An antibody Fv against the N-terminal region of recombination endonuclease VII

A phenylalanine near the N-terminus of recombination endonuclease VII was the most distinctive residue of the site, surrounded by side chains from both chains of an antibody Fv. All structures and binding outcomes described here were computed, and none was measured.

Target sequence: MARFKECFKCKTVQPLTEFYKHQAMADGHLNKCKTCTKNDVATHRLQNIEKIRAYDRRRAKLPKRAKAAQEISAAWKQADKRRMKAHNAVARALKAGKLVRQPCIRCGKQKSIAHHEDYDYSLKVMWLCQPCHKQRHKELNASSF

Starting design: VH: QVQLVQSGAEVKKPGSSVKVSCKASGGSVRKQVISWVRQAPGQGLEWMGWILAGKGMTNYAQKFQGRVIITADESSNTAYMELNSLKSEDTAVYYCAKLVLLKSKDKPDSPGSNVLIWGQGTMVTVSS VL: DIVLTQTPLSLPVSLGDQASISCRSSQSLLDSDGDSYLHWYLQKPGQSPKLLIYKASNRDSGVPDRFSGSGSGTDFTLKISRVEAEDLGVYFCSQISTDGPFTFGAGTKLELK

This is the structural model for those sequences.
């Protein structure tokens, strides 16, 4: 039967449906509610983005590296704009709660990443663990020649 | 310890509305599930619905859907139950109750039970 | 909806008697953790219900050991080994679900002969 559970972070008693499923838990659900989980993920992403941007700014100040990086980056930016746009759309959807991270569809592992078959359909994703994601990229590369 | 103190008895005419209050002490109504249950004279207990104010969630028993409104005011730490279009059959004692997770002292790691801790009740009489 | 059926509905006793009250659930209350989520309340005359037993057999704090609960799944029993005057009132079994209504047995009135 569905029960109520207390979130360990916000200390709010909530329906069990407000907690993501997890096979290893005694009641089959995580101890942190969906709202707290979404907020922590959003906060971590903002902090990570700032760290990445700070690192890139520091590296871009090196004279030789700045010029070489600019020339190489222009070519790669044109080829990869569709991919970045799709990844940003998924990040926004996860933050807004419009997408929910799912276990790997091939092996069932909980740690999964969003995989795009077609970057033009930015919210149409497969959830794959890292090994299955690598394998899928190998399969796609082999078919494209 | 959280205690629930309800508003006083009311006498109402058929077709009117009643709003019963339930003030919590010793804990925030925002973090708690507050349920409403009524008991007609000489009858059993009938669940009406619950609210979790901090998540904006309510759940109403089908019998009362459309007639009952359960709300909470976080600033006064008070939950409310409003029942509209009163009939003589609505004469009852109305209880608020808090959901509590009760764990065994012998087994602190076991899952707890969701049980109810009840307010004192509010008699509502509907008569012409 | 989970229907809880109590028997008897009226239980006349003399002080010192043993009393036994049955609650039958229309659906199993046994959870994957091995516990049955059936609770017992006592409502004394003029008072609100008070918790006695949770998860079929666990006494709430301050409840005398003359009260015992047993059963699992669909069939549950509350026993009072020696009825005292303060035990008189109406006993209710109860279950709580987020998906359906909270439900209660019709009650068993423990009263003097």
């Amino acid at each position: 039967m569905a029960r109520f559970k207390e979130c360990f972070k916000c200390k709010t008693v909530q329906p069990l449906t407000e907690f993501y499923k997890h096979q290893a838990m005694a009641d089959g659900h995580l101890n942190k509610c969906k709202t707290c989980t979404k907020n922590d993920v959003a906060t971590h992403r903002l902090q990570n983005i700032e760290k990445i941007r700070a690192y890139d700014r520091r590296r871009a100040k090196l004279p030789k590296r700045a010029k070489a990086a600019q020339e190489i980056s222009a070519a790669w930016k044109q080829a990869d704009k569709r991919r970045m746009k799709a990844h940003n759309a998924v990040a926004r959807a996860l933050k807004a709660g419009k997408l929910v991270r799912q276990p790997c569809i091939r092996c069932g592992k909980q740690k999964s990443i969003a995989h795009h078959e077609d970057y033009d359909y930015s919210l149409k994703v497969m959830w794959l663990c890292q090994p299955c994601h690598k394998q899928r990229h190998k399969e796609l590369n082999a078919s494209s020649f | 310890q959280v205690q629930l103190v309800q508003s006083g008895a009311e006498v109402k005419k058929p077709g009117s509305s009643v709003k019963v209050s339930c003030k919590a002490s010793g804990g925030s109504v925002r973090k708690q599930v507050i349920s409403w249950v009524r008991q007609a004279p000489g009858q059993g207990l009938e669940w009406m619905g619950w609210i979790l104010a901090g998540k904006g969630m309510t759940n109403y028993a089908q019998k009362f859907q459309g007639r009952v409104i359960i709300t909470a005011d976080e600033s006064s730490n008070t939950a409310y139950m409003e029942l509209n279009s009163l009939k003589s059959e609505d004469t009852a004692v109305y209880y608020c109750a808090k959901l509590v997770l009760l764990k065994s002292k012998d087994k602190p790691d076991s899952p707890g039970s969701n049980v109810l801790i009840w307010g004192q009740g509010t008699m509502v009489t509907v008569s012409s | 909806d989970i229907v809880l059926t109590q028997t008897p509905l009226s239980l006349p006793v003399s002080l010192g008697d043993q009393a036994s009250i049955s609650c039958r659930s229309s659906q199993s209350l046994l959870d994957s953790d091995g516990d049955s989520y059936l609770h017992w309340y006592l409502q004394k005359p003029g008072q609100s219900p008070k918790l006695l037993i949770y998860k079929a057999s666990n006494r709430d704090s301050g409840v005398p050991d003359r009260f015992s609960g047993s059963g699992s799944g669909t069939d549950f029993t509350l026993k009072i080994s020696r009825v005292e005057a303060e035990d008189l009132g109406v006993y209710f079994c109860s279950q709580i679900s987020t998906d359906g209504p909270f439900t209660f047995g019709a009650g068993t009135k423990l009263e003097l002969k």

Residues were numbered sequentially along each chain. Target F4 lay among heavy-chain V33, W50, L99 and N114 and light-chain I96, T98 and F102. Each mutant was made from, and compared with, the working design, the best obtained up to that point.

The first mutant combined heavy-chain L to F at position 99 with light-chain Y to G at position 37 and I to F at position 96. L99 and I96 had touched target F4, and Y37 target R3. The predicted outcome was a decline in binding. No reliable pose emerged. The new rings may have crowded F4, or glycine left R3 unsupported.

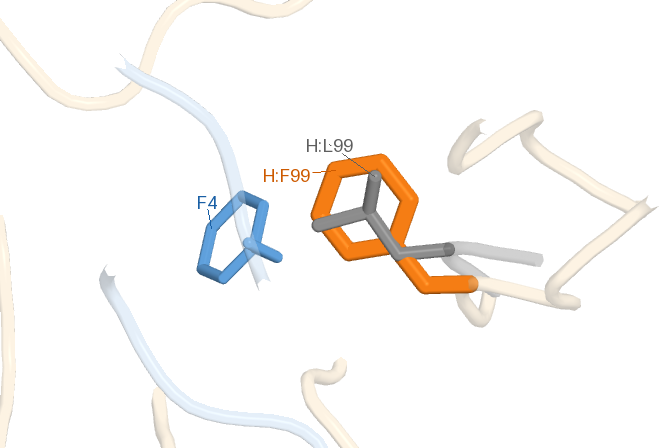
Heavy-chain L to F at position 99 beside target F4, with the old side chain gray, the new one orange and the target blue. Dashes in these pictures mark polar contacts in a single prediction; the discussion ignores those that don't recur across predictions.

The second mutant carried heavy-chain L to N at position 99 and N to Y at position 114, with light-chain Y to T at position 37. L99 and N114 had contacted target F4, N114 also hydrogen-bonding to its backbone, while Y37 met R3. The result was probably a large loss in predicted affinity. The complex could not be placed with confidence. Lost nonpolar contact and a lost hydrogen bond were both plausible causes.

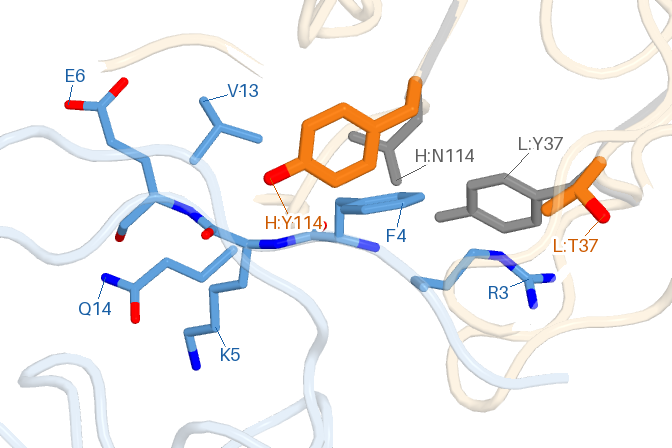
Heavy-chain N to Y at position 114 and light-chain Y to T at position 37, overlaid on the earlier pose near target R3, F4 and V13.

Heavy-chain V to R at position 33 replaced a residue lying against target F4 and V13. It seemed to leave computed affinity far lower. No dependable pose was found, presumably because a long, charged side chain fitted poorly between these hydrophobic residues.

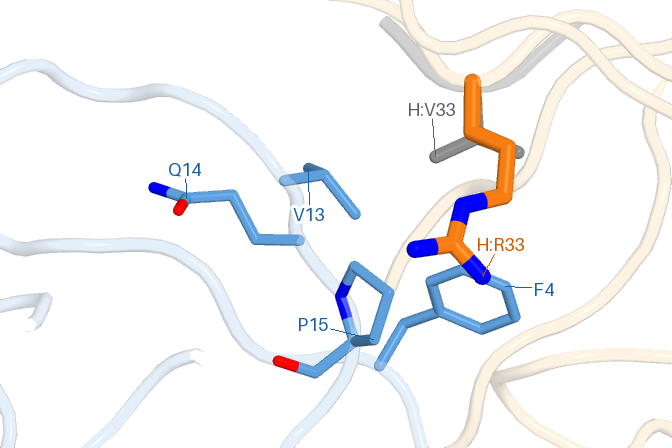
Heavy-chain V to R at position 33, overlaid on the earlier pose near target F4 and V13.

Next came heavy-chain M to N at position 57 and L to F at position 99, with light-chain T to I at position 98. M57 had touched target P15 and E18, L99 touched F4, and T98 spanned A2 to F4 and P15. The model indicated a much looser binder. Its placement was uncertain, and no single mutation could be blamed.

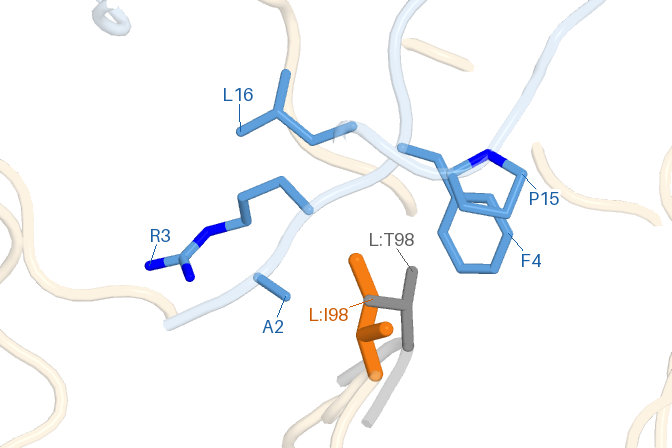
Light-chain T to I at position 98, overlaid on the earlier pose near target A2, R3, F4 and P15.

Light-chain D to E at position 99 lengthened a residue that only grazed target A2. The predicted interface became neither stronger nor weaker. Glutamate made fuller contact with A2, which apparently added little, and the mutation was not kept.

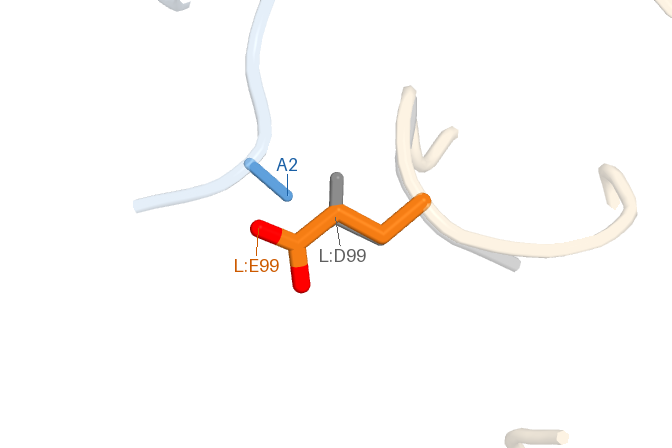
Light-chain D to E at position 99 beside target A2.

Heavy-chain K to I at position 55 replaced a lysine that hydrogen-bonded to target Q14 and T35 and formed a salt bridge with E18. Binding was predicted to decline. No pose was trustworthy, but isoleucine could supply none of those polar interactions and probably suited this patch poorly.

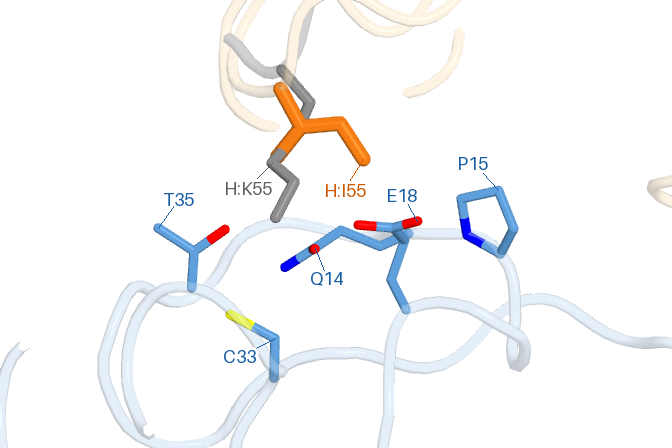
Heavy-chain K to I at position 55, overlaid on the earlier pose near target Q14, E18 and T35.

Heavy-chain L to Q at position 52 altered a residue resting against target T12 and Q14. This was probably a gain in predicted affinity, and the mutant became the working design. Q52 hydrogen-bonded to the backbone of target V13, and heavy-chain K31 gained contact with target K11. The amide likely satisfied a strand backbone group that leucine could not.

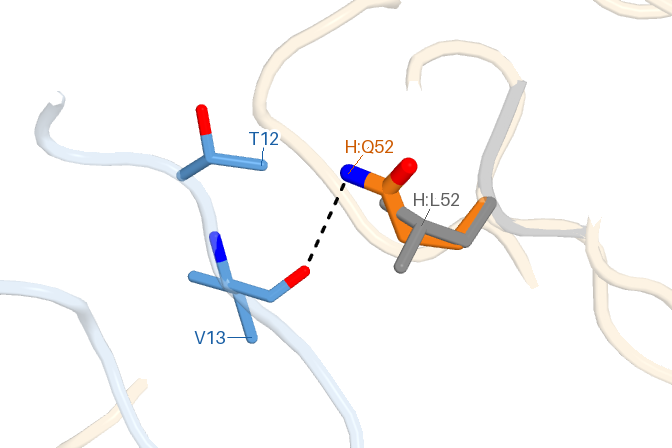
Heavy-chain L to Q at position 52 near target T12 and V13, with the old binder overlaid on the new pose.

Heavy-chain W to D at position 50 was combined with light-chain S to G at position 97 and D to S at position 99. W50 had covered target F4 and P15, while the other two brushed A2. Computed affinity appeared far lower. The pose shifted, D50 held no lasting contact, and heavy-chain Q52 traded its hydrogen bond for contact with F4 and P15. Heavy-chain M57 left target P15 and E18. Losing the indole was a likely cause, though not isolated here.

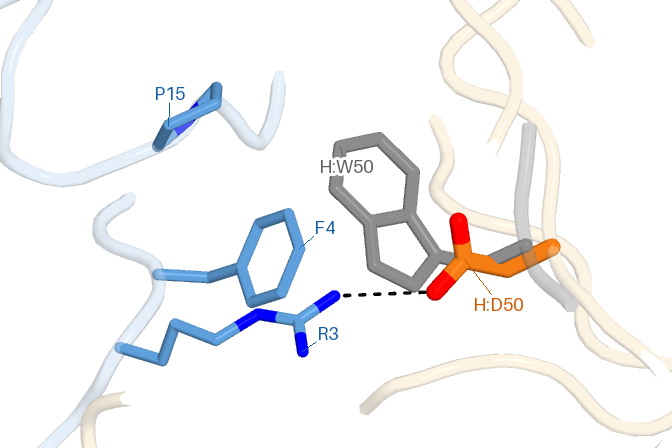
Heavy-chain W to D at position 50 near target R3, F4 and P15.

Another mutant joined heavy-chain K to R at position 31 and G to P at position 112 with light-chain T to S at position 98. K31 had touched target K11 and paired with the V13 backbone, and G112 had no persistent contact. T98 had paired with the A2 backbone and touched A2 to F4 and P15. The prediction was a tighter binder, and all three mutations entered the working design.

R31 kept the lysine's contacts, and P112 stayed off the target. S98 retained the backbone pairing and added a hydrogen bond to the target R3 backbone, while light-chain D99 settled against A2. Heavy-chain K55 lost its Q14 hydrogen bond and E18 salt bridge, so these were evidently dispensable here. The new bond or a proline-stiffened loop may have helped, but their effects could not be separated.

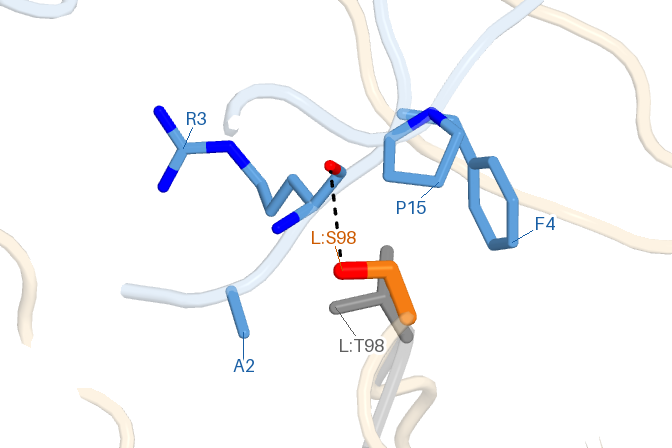
Light-chain T to S at position 98 beside target A2, R3, F4 and P15.

Heavy-chain D to Y at position 109 changed a residue in glancing contact with target A26. The modelled interface was about as strong as before. Tyrosine also only skimmed A26, suggesting a peripheral position, and light-chain Y37 lost contact with target M1. The mutation was not retained.

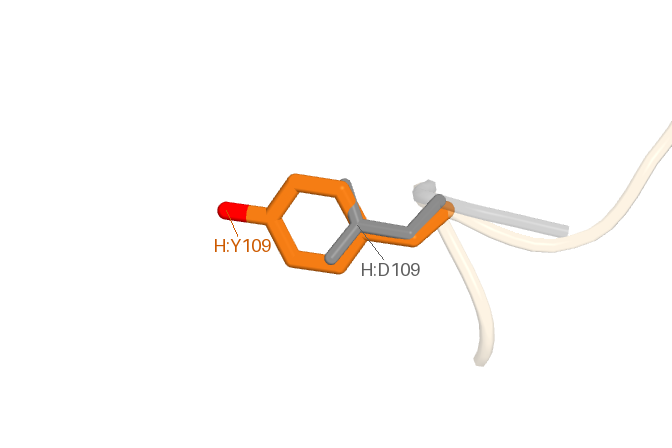
Heavy-chain D to Y at position 109, with no target residue close enough to draw.

Heavy-chain D to N at position 106 neutralized a residue without sustained target contact. The predicted outcome was essentially no change. Asparagine likewise found no partner, probably explaining the indifference, and D106 stayed.

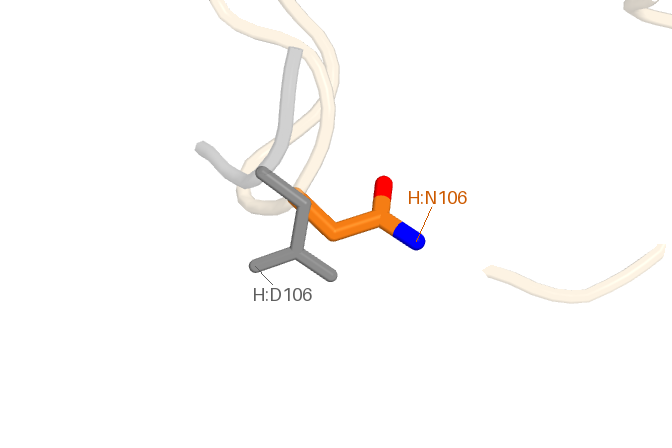
Heavy-chain D to N at position 106, with no target residue close enough to draw.

Three heavy-chain mutations were then combined: R to Y at position 31, M to F at position 57 and N to I at position 114. R31 had engaged target K11 and V13, M57 touched P15 and E18, and N114 bonded to the F4 backbone. A large loss in affinity was predicted. No convincing pose remained. Isoleucine could not reproduce the asparagine's hydrogen bond, although either new ring might also have interfered.

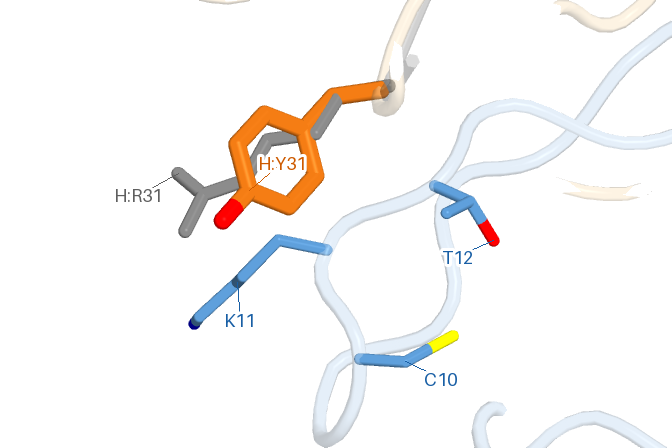
Heavy-chain R to Y at position 31 near target C10, K11 and T12.

Heavy-chain Q to N at position 52 and L to F at position 99 accompanied light-chain S to Y at position 98. Q52 had bonded to the target V13 backbone, L99 touched F4, and S98 bonded to the A2 and R3 backbone. Expected affinity fell far lower. The pose was unresolved. Asparagine may have been too short, or the rings too bulky.

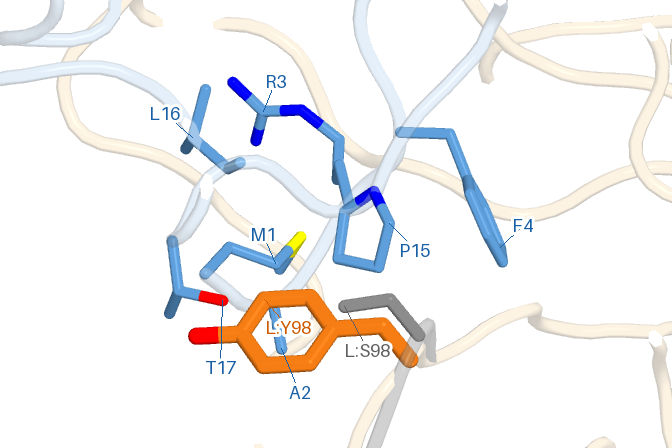
Light-chain S to Y at position 98, overlaid on the earlier pose near target A2, R3, F4 and P15.

Heavy-chain W to I at position 50 replaced the ring covering target F4 and P15. This likely made a much looser binder in the model. I50 reached only F4. Heavy-chain M57 lost target P15 and E18, and heavy-chain L101 lost V13, although Q52 gained P15 and K55 regained its Q14 hydrogen bond. Hydrophobicity alone seemed insufficient without the breadth of the indole.

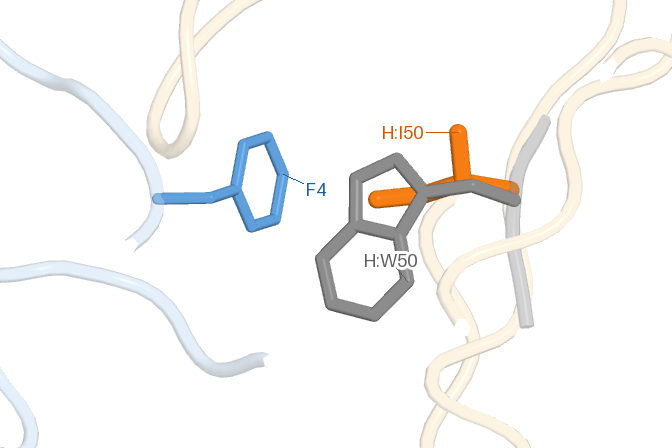
Heavy-chain W to I at position 50 beside target F4, with the old binder overlaid on the new pose.

Heavy-chain Q to E at position 52 and D to L at position 109 were combined with light-chain D to N at position 31. Q52 had bonded to the target V13 backbone, D109 grazed A26, and D31 touched M1 and formed a salt bridge with R3. The predicted interface became much weaker. E52 touched Q14 but lost the backbone bond, N31 only hydrogen-bonded to R3, and L109 remained marginal. Heavy-chain K55 recovered its bonds to target Q14 and E18, apparently without compensating. The missing amide donor and the missing salt bridge were both plausible causes.

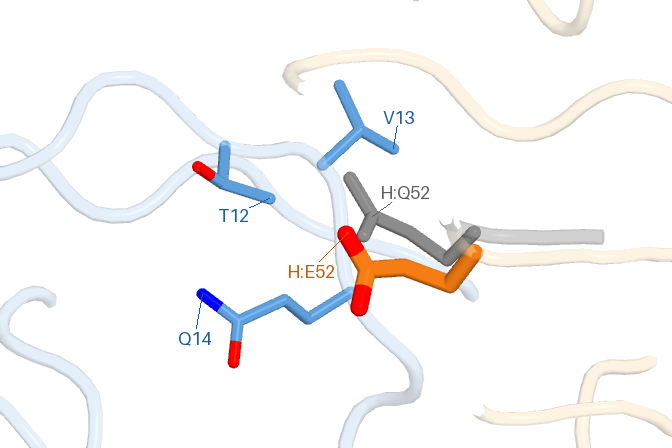
Heavy-chain Q to E at position 52 near target T12, V13 and Q14.

The best design overall carried heavy-chain R31, Q52 and P112 and light-chain S98. It was predicted to bind far better than the starting design, with moderate confidence in its interface.

Final design: VH: QVQLVQSGAEVKKPGSSVKVSCKASGGSVRRQVISWVRQAPGQGLEWMGWIQAGKGMTNYAQKFQGRVIITADESSNTAYMELNSLKSEDTAVYYCAKLVLLKSKDKPDSPPSNVLIWGQGTMVTVSS VL: DIVLTQTPLSLPVSLGDQASISCRSSQSLLDSDGDSYLHWYLQKPGQSPKLLIYKASNRDSGVPDRFSGSGSGTDFTLKISRVEAEDLGVYFCSQISSDGPFTFGAGTKLELK

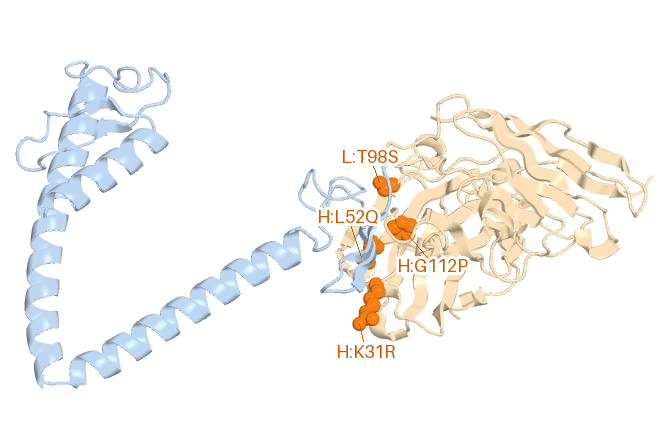
The final complex, with the target pale blue, the binder pale orange and side chains differing from the start as orange spheres.

The predictions favored a close, largely hydrophobic enclosure for target F4, with a broad aromatic at heavy-chain position 50 also covering P15, and a small nonpolar residue at heavy-chain position 33. They favored glutamine at heavy-chain position 52 for the V13 backbone, and lysine over isoleucine at heavy-chain position 55. Evidence from combined mutations, necessarily less certain, supported heavy-chain L99, M57 and N114, a small hydroxyl residue at light-chain position 98, and light-chain D31 and Y37 beside target R3. The changes to avoid were charge or extra bulk around F4, a smaller residue in place of the tryptophan, and loss of hydrogen bonds to the target backbone. Heavy-chain positions 106 and 109 and light-chain position 99 tolerated the single mutations tried but offered no predicted gain.